The target was the bacterial DNA-binding protein HU.

Target sequence: MTKADIVNEISKNTGIEKAVVLETVEKFMESVKGSLAKGENVYLRGFGSFIVKKRAQKTARNISKNTTIIIPAHNIPAFKPAKTFMGEVK

Starting minibinder sequence: SPEAAATMHIITPLSALLWRELAEGMSREDAEEMARGIRIAFRSMGPIGRIHLRMFDRIVERYRRRHQ

The predicted pose of the binder on its target:
Amino acid sequence: MTKADIVNEISKNTGIEKAVVLETVEKFMESVKGSLAKGENVYLRGFGSFIVKKRAQKTARNISKNTTIIIPAHNIPAFKPAKTFMGEVK
Amino acid sequence: SPEAAATMHIITPLSALLWRELAEGMSREDAEEMARGIRIAFRSMGPIGRIHLRMFDRIVERYRRRHQ
Repeated sequence: MTKADIVNEISKNTGIEKAVVLETVEKFMESVKGSLAKGENVYLRGFGSFIVKKRAQKTARNISKNTTIIIPAHNIPAFKPAKTFMGEVK
Repeated sequence: SPEAAATMHIITPLSALLWRELAEGMSREDAEEMARGIRIAFRSMGPIGRIHLRMFDRIVERYRRRHQ
């Protein structure tokens, strides 16, 4: 499924023109990525949160070269569902 | 609520698209963990969420075929 397919799905479900949907999708993506890059979480009430998580330094394999490398400590994006949805995990 | 339903029609497809972009810069383990969280939200949101869950599962399946 491509970006165009997703834009078409949103347009169909909302009645919003595809060109407007595409621009909105792109701006949303840029905004969330920009916020996470700054270490700031994005809270979407009733759905969940895109957050920044810390990962400790670790050793990893470079599978294509069959070698071992050290990955420095770094931040990654993550997602936490809204608290009211956590019952689904049972 | 009507506001929550309207939000689901916009936020769920956007979240699926966002995941797809972010996953390419993440380890598979981290990308899968994020996907699992998003699926919980979709699954919990009733019929609208379940519609978008099928779309999201196709996106994740395609990712898995490209990454092992």

All structures and binding effects described here were computed, not measured.

## Step 1: P13G

P13G was predicted to make the binder more potent than the starting sequence. In helix 1, proline had rested against target I6, whereas glycine only grazed I6 and I10. Binder A6 and H9 gained contacts around target T14, although L14, E21 and L22 each lost some packing. Removing the rigid ring may have let the helix settle differently. This variant became the parent sequence.

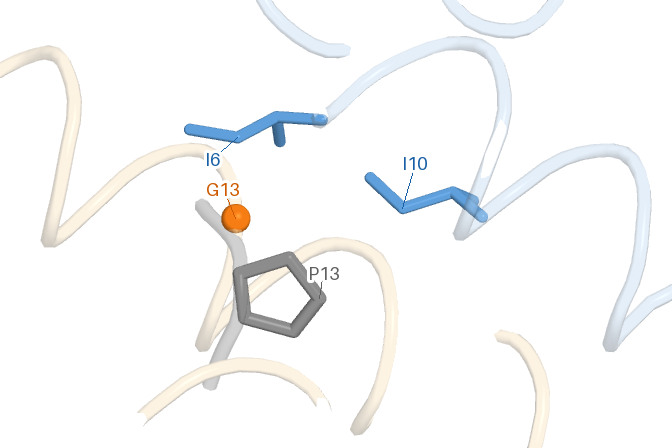
P13G beside target I6 and I10, with the old side chain gray, the new one orange and target residues blue. Dashes in these pictures mark polar contacts in a single prediction; the text counts only contacts that most of the models share.

## Step 2: E21S

Predicted affinity fell sharply after E21S, and the parent sequence was kept. Glutamate had formed a salt bridge with target K33, which a short, neutral serine could not reproduce. No reliable bound arrangement emerged.

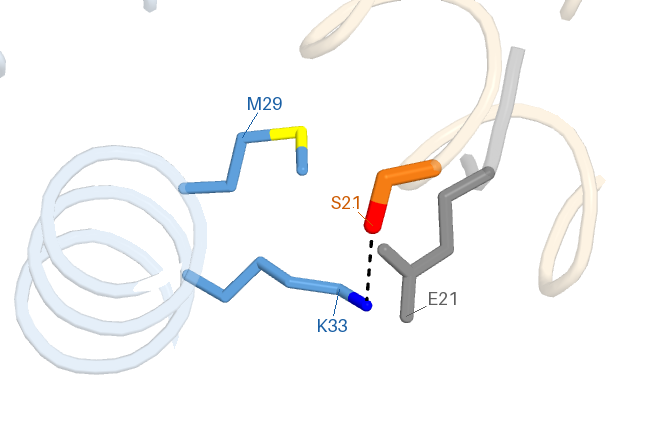
E21S with target M29 and K33.

## Step 3: A6Q

In this binder, A6Q greatly reduced predicted binding and was discarded. The helix 1 alanine had sat against target T14, perhaps leaving too little room for glutamine, but the variant could not be placed with confidence.

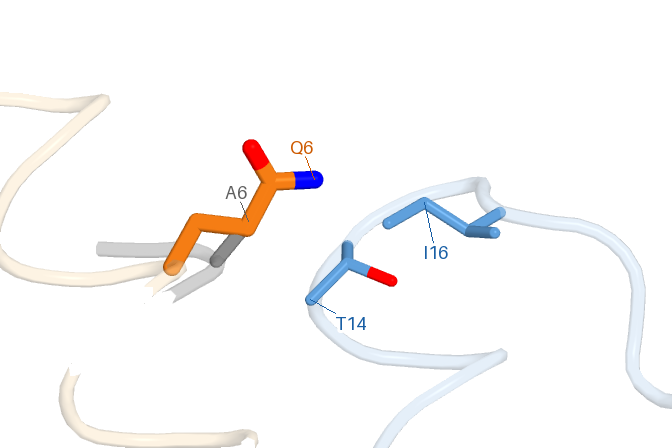
A6Q overlaid on the earlier pose, near target T14 and I16.

## Step 4: R20E

For R20E, the computed verdict was strongly unfavorable, so arginine stayed. It had only brushed target T2 and K3 from helix 1, and glutamate made no lasting contact. Among other shifts, binder I10 lost target T24 and binder M55 lost target D5, suggesting an indirect cost.

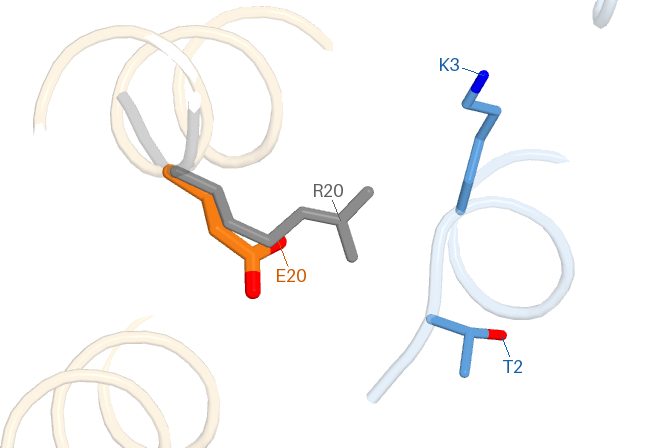
R20E with target T2 and K3.

## Step 5: M55K

The M55K variant was expected to bind far more weakly than the parent sequence and was dropped. The helix 3 methionine had lain against target D5, I6 and E9. Lysine gave no dependable complex despite these acidic neighbors, so nonpolar packing probably mattered more than complementary charge.

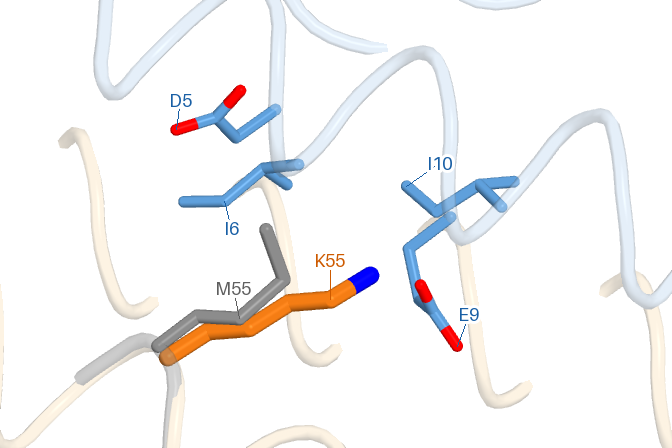
M55K overlaid on the earlier pose, near target D5, I6, E9 and I10.

## Step 6: L18R

L18R rendered the binder much less potent in the prediction and was rejected. Leucine had reached from helix 1 to target V32, K33 and F50. Arginine yielded no credible pose, plausibly because it brought positive charge into a largely hydrophobic site beside a lysine.

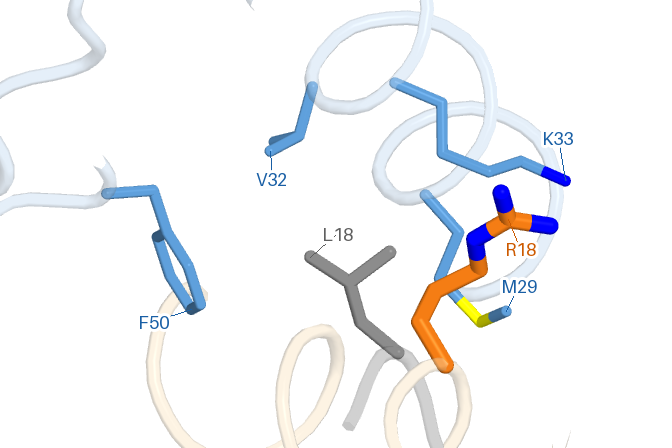
L18R overlaid on the earlier pose, near target M29, V32, K33 and F50.

## Step 7: R20K

Modelled affinity decreased steeply following R20K, leaving the parent sequence unchanged. Lysine skimmed target M1 and T2 instead of T2 and K3, and the binder again lost packing against target T24 and D5. Positive charge alone seemed insufficient, although arginine's faint contacts did not explain its advantage.

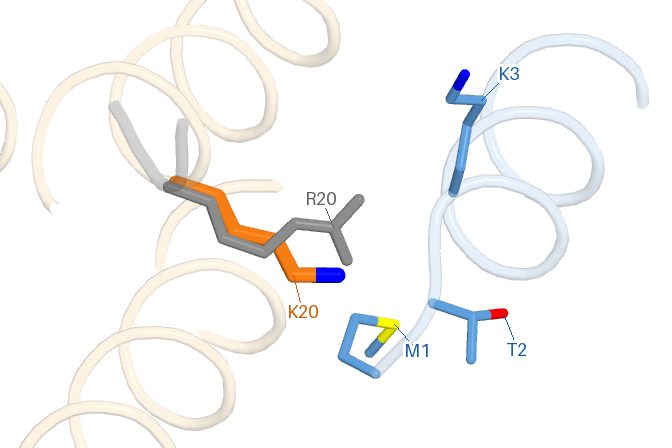
R20K with target M1, T2 and K3.

## Step 8: G37D+I38L

Together, G37D+I38L boosted predicted binding, and both helix 2 mutations entered the parent sequence. Aspartate packed against target F79 and P81, which glycine had scarcely reached. Leucine kept isoleucine's contact with target F79 and added F47 and F50. Fuller coverage of this aromatic surface may have helped, but neither mutation was tested alone.

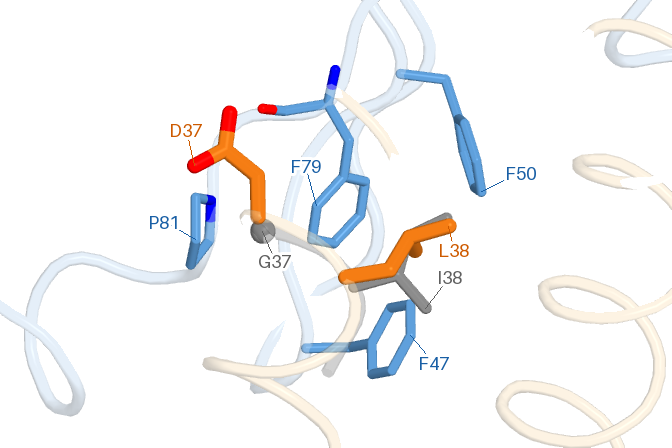
G37D+I38L with target F47, F50, F79 and P81.

## Step 9: A6R+I40Y

The predicted verdict on A6R+I40Y was highly unfavorable, and neither mutation was kept. Arginine exchanged alanine's packing on target T14 for a glancing contact with N13. In helix 2, tyrosine retained target P81 but lost F85. Either larger side chain could have fitted poorly, with A6R echoing A6Q.

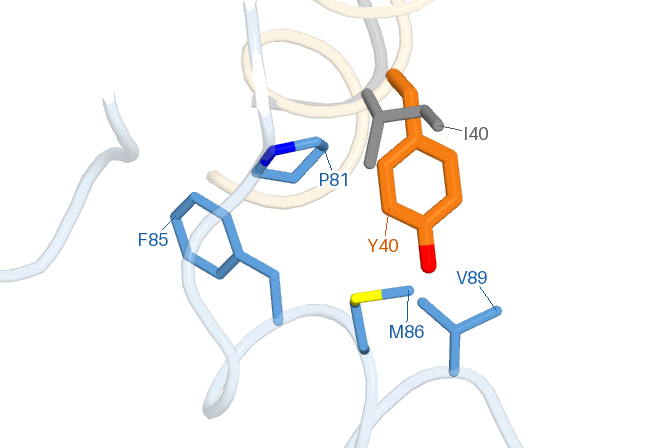
I40Y with target P81, F85, M86 and V89.

## Step 10: L18E+E33D

The L18E+E33D variant was predicted to bind much more weakly than the parent sequence and was set aside. Binder L18 had contacted target V32, K33 and F50, while E33 in helix 2 had formed salt bridges with target K53 and R55. No trustworthy pose remained. Burying a charge, shortening the bridging side chain, or both could have been responsible.

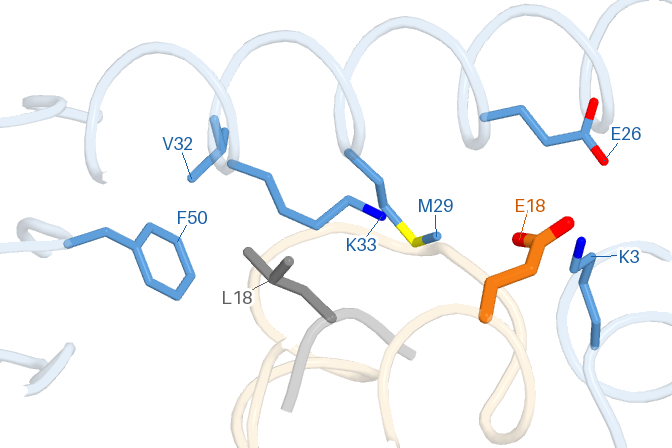
L18E overlaid on the earlier pose, near target M29, V32, K33 and F50.

## Step 11: L14A

L14A was computed to make the binder far more potent and joined the parent sequence. Leucine had contacted target F28, whereas alanine met both V25 and F28, and binder I11 also reached F28. The smaller side chain, well suited to a helix, probably let helix 1 sit closer to this hydrophobic surface.

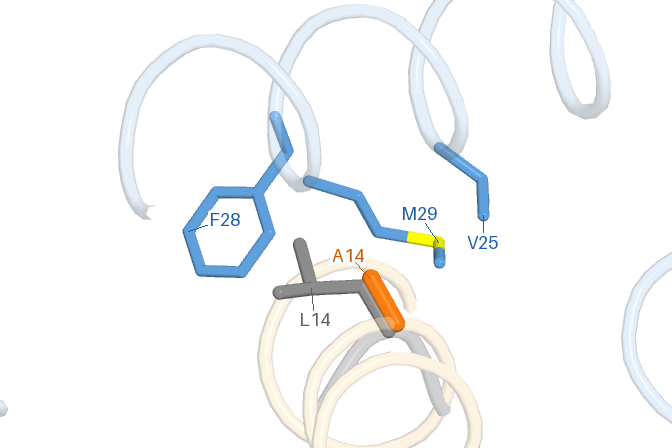
L14A with target V25, F28 and M29.

## Step 12: D30F

Predicted affinity was roughly maintained after D30F, which was not adopted. The helix 2 aspartate had paired with target R55 and touched I76. Phenylalanine packed against both, but the salt bridges to R55 from binder positions 30 and 33 disappeared. New packing may have offset the lost charge pairing.

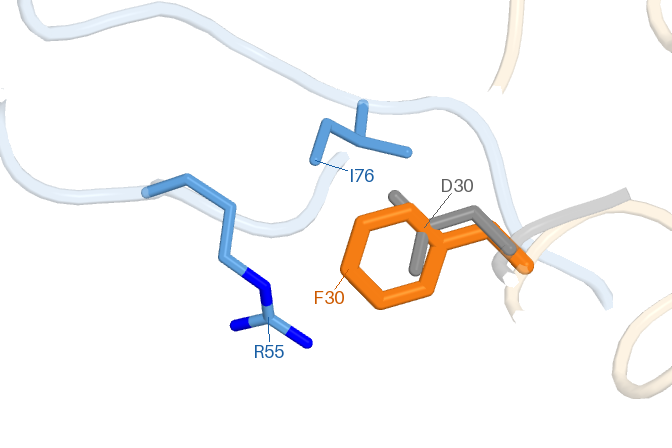
D30F with target R55 and I76.

## Step 13: D30E+S44R

In this binder, D30E+S44R left predicted binding essentially unaltered and was not retained. Glutamate kept target I76 but lost the salt bridge to R55. Further along helix 2, arginine replaced serine's contact with target F85 by a hydrogen bond to the target A82 backbone. The effects may have been small or may have cancelled.

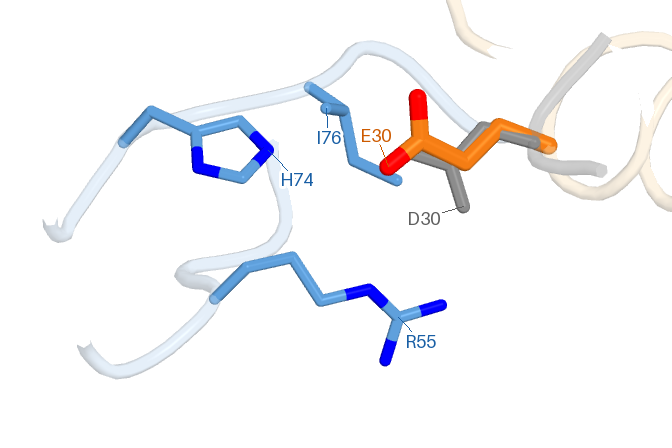
D30E with target R55, H74 and I76.

## Step 14: A14S+L18Y

For A14S+L18Y, the modelled outcome was very unfavorable, and the parent sequence stood. Alanine had nestled against target V25 and F28, and leucine against M29, V32, K33 and F50. The variant had no convincing placement. Added polarity at either site, or tyrosine's bulk, may have disturbed this packing.

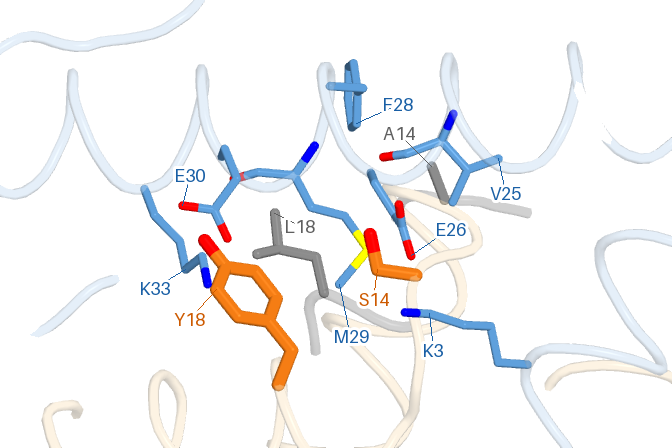
A14S+L18Y overlaid on the earlier pose, near target V25, F28, M29 and K33.

## Step 15: A41S

The A41S variant was expected to show far weaker binding than the parent sequence and was discarded. This helix 2 alanine had fitted among target F47, F79 and F85. Serine produced no reliable complex, perhaps because its hydroxyl lacked a good hydrogen-bond partner among the rings.

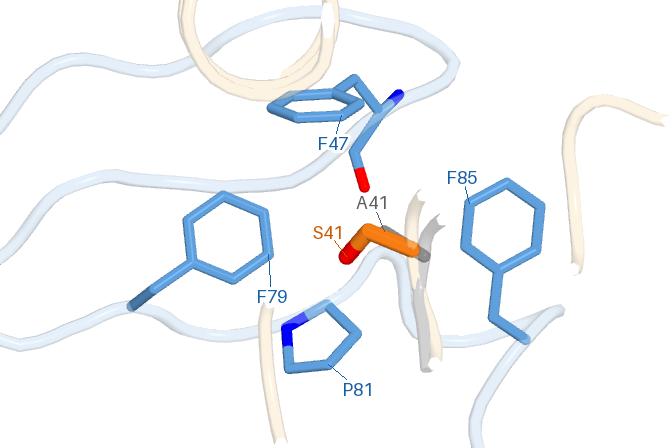
A41S overlaid on the earlier pose, near target F47, F79, P81 and F85.

## Step 16: M45L

M45L was predicted to leave the binder about as potent as the parent sequence, which kept methionine. Both side chains reached from helix 2 to target F47 and F85, suggesting that either hydrophobic residue could fill the site.

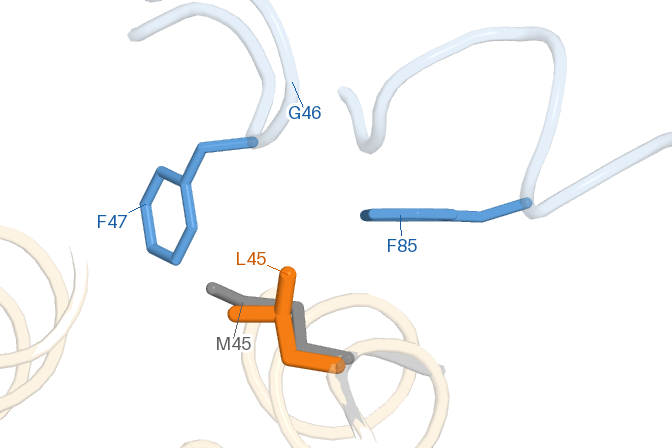
M45L with target G46, F47 and F85.

## Step 17: S15Y

Computed affinity dropped greatly with S15Y, so serine remained. It had touched only target F47, whereas tyrosine also reached L44 and F50. However, binder I11 lost target F28, suggesting that the bulky ring displaced helix 1 even as it added contacts of its own.

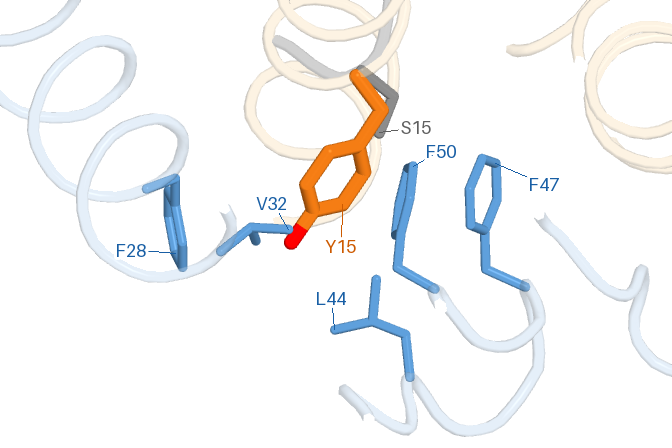
S15Y with target F28, V32, L44, F47 and F50.

## Step 18: M34I

M34I did not appreciably alter predicted binding and was not carried forward. The helix 2 methionine had contacted target F50, A78 and F79, whereas isoleucine met P77 and A78, and binder L38 lost target F50. The site apparently tolerated this shift in nonpolar packing.

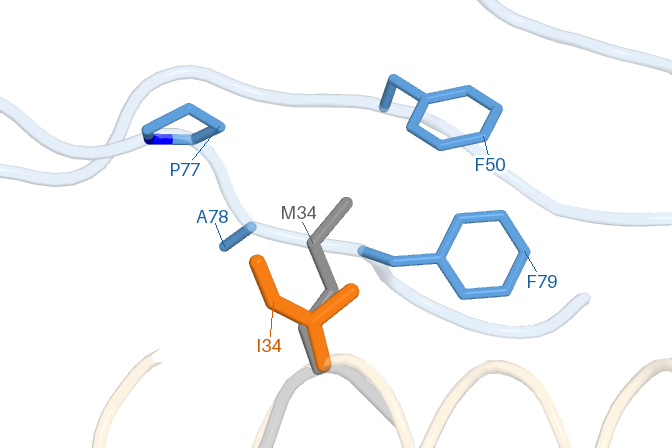
M34I with target F50, P77, A78 and F79.

## What the predictions favored

The best design carried P13G+L14A+G37D+I38L. Its interface was modelled with confidence, and it was predicted to bind far better than the starting sequence.

Final sequence: SPEAAATMHIITGASALLWRELAEGMSREDAEEMARDLRIAFRSMGPIGRIHLRMFDRIVERYRRRHQ

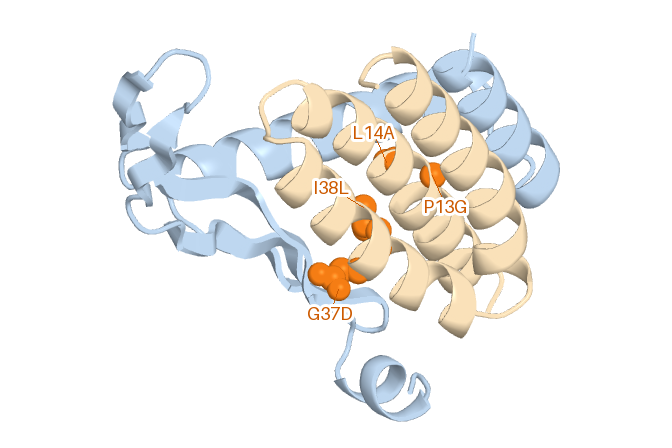
The final complex, with the target pale blue, the binder pale orange and side chains differing from the start as orange spheres.

The predictions favored a close hydrophobic fit to target F28, F47, F50, F79 and F85. On binder helix 1, this meant small residues at A6, G13, A14 and S15, alongside leucine at position 18. Helix 2 covered the aromatic surface with A41 and the jointly introduced D37 and L38, while M55 supplied packing from helix 3. Among charged binder residues, E21, paired with target K33, and R20 were preferred to every replacement tried. Position 30 was more permissive, and positions 34 and 45 each accepted another aliphatic side chain.

The models argued against bulk at binder positions 6, 14 and 15, charge at 18 and 55, and a hydroxyl at 41. They favored small side chains where the helices lay close to HU, and larger nonpolar ones where its surface left room.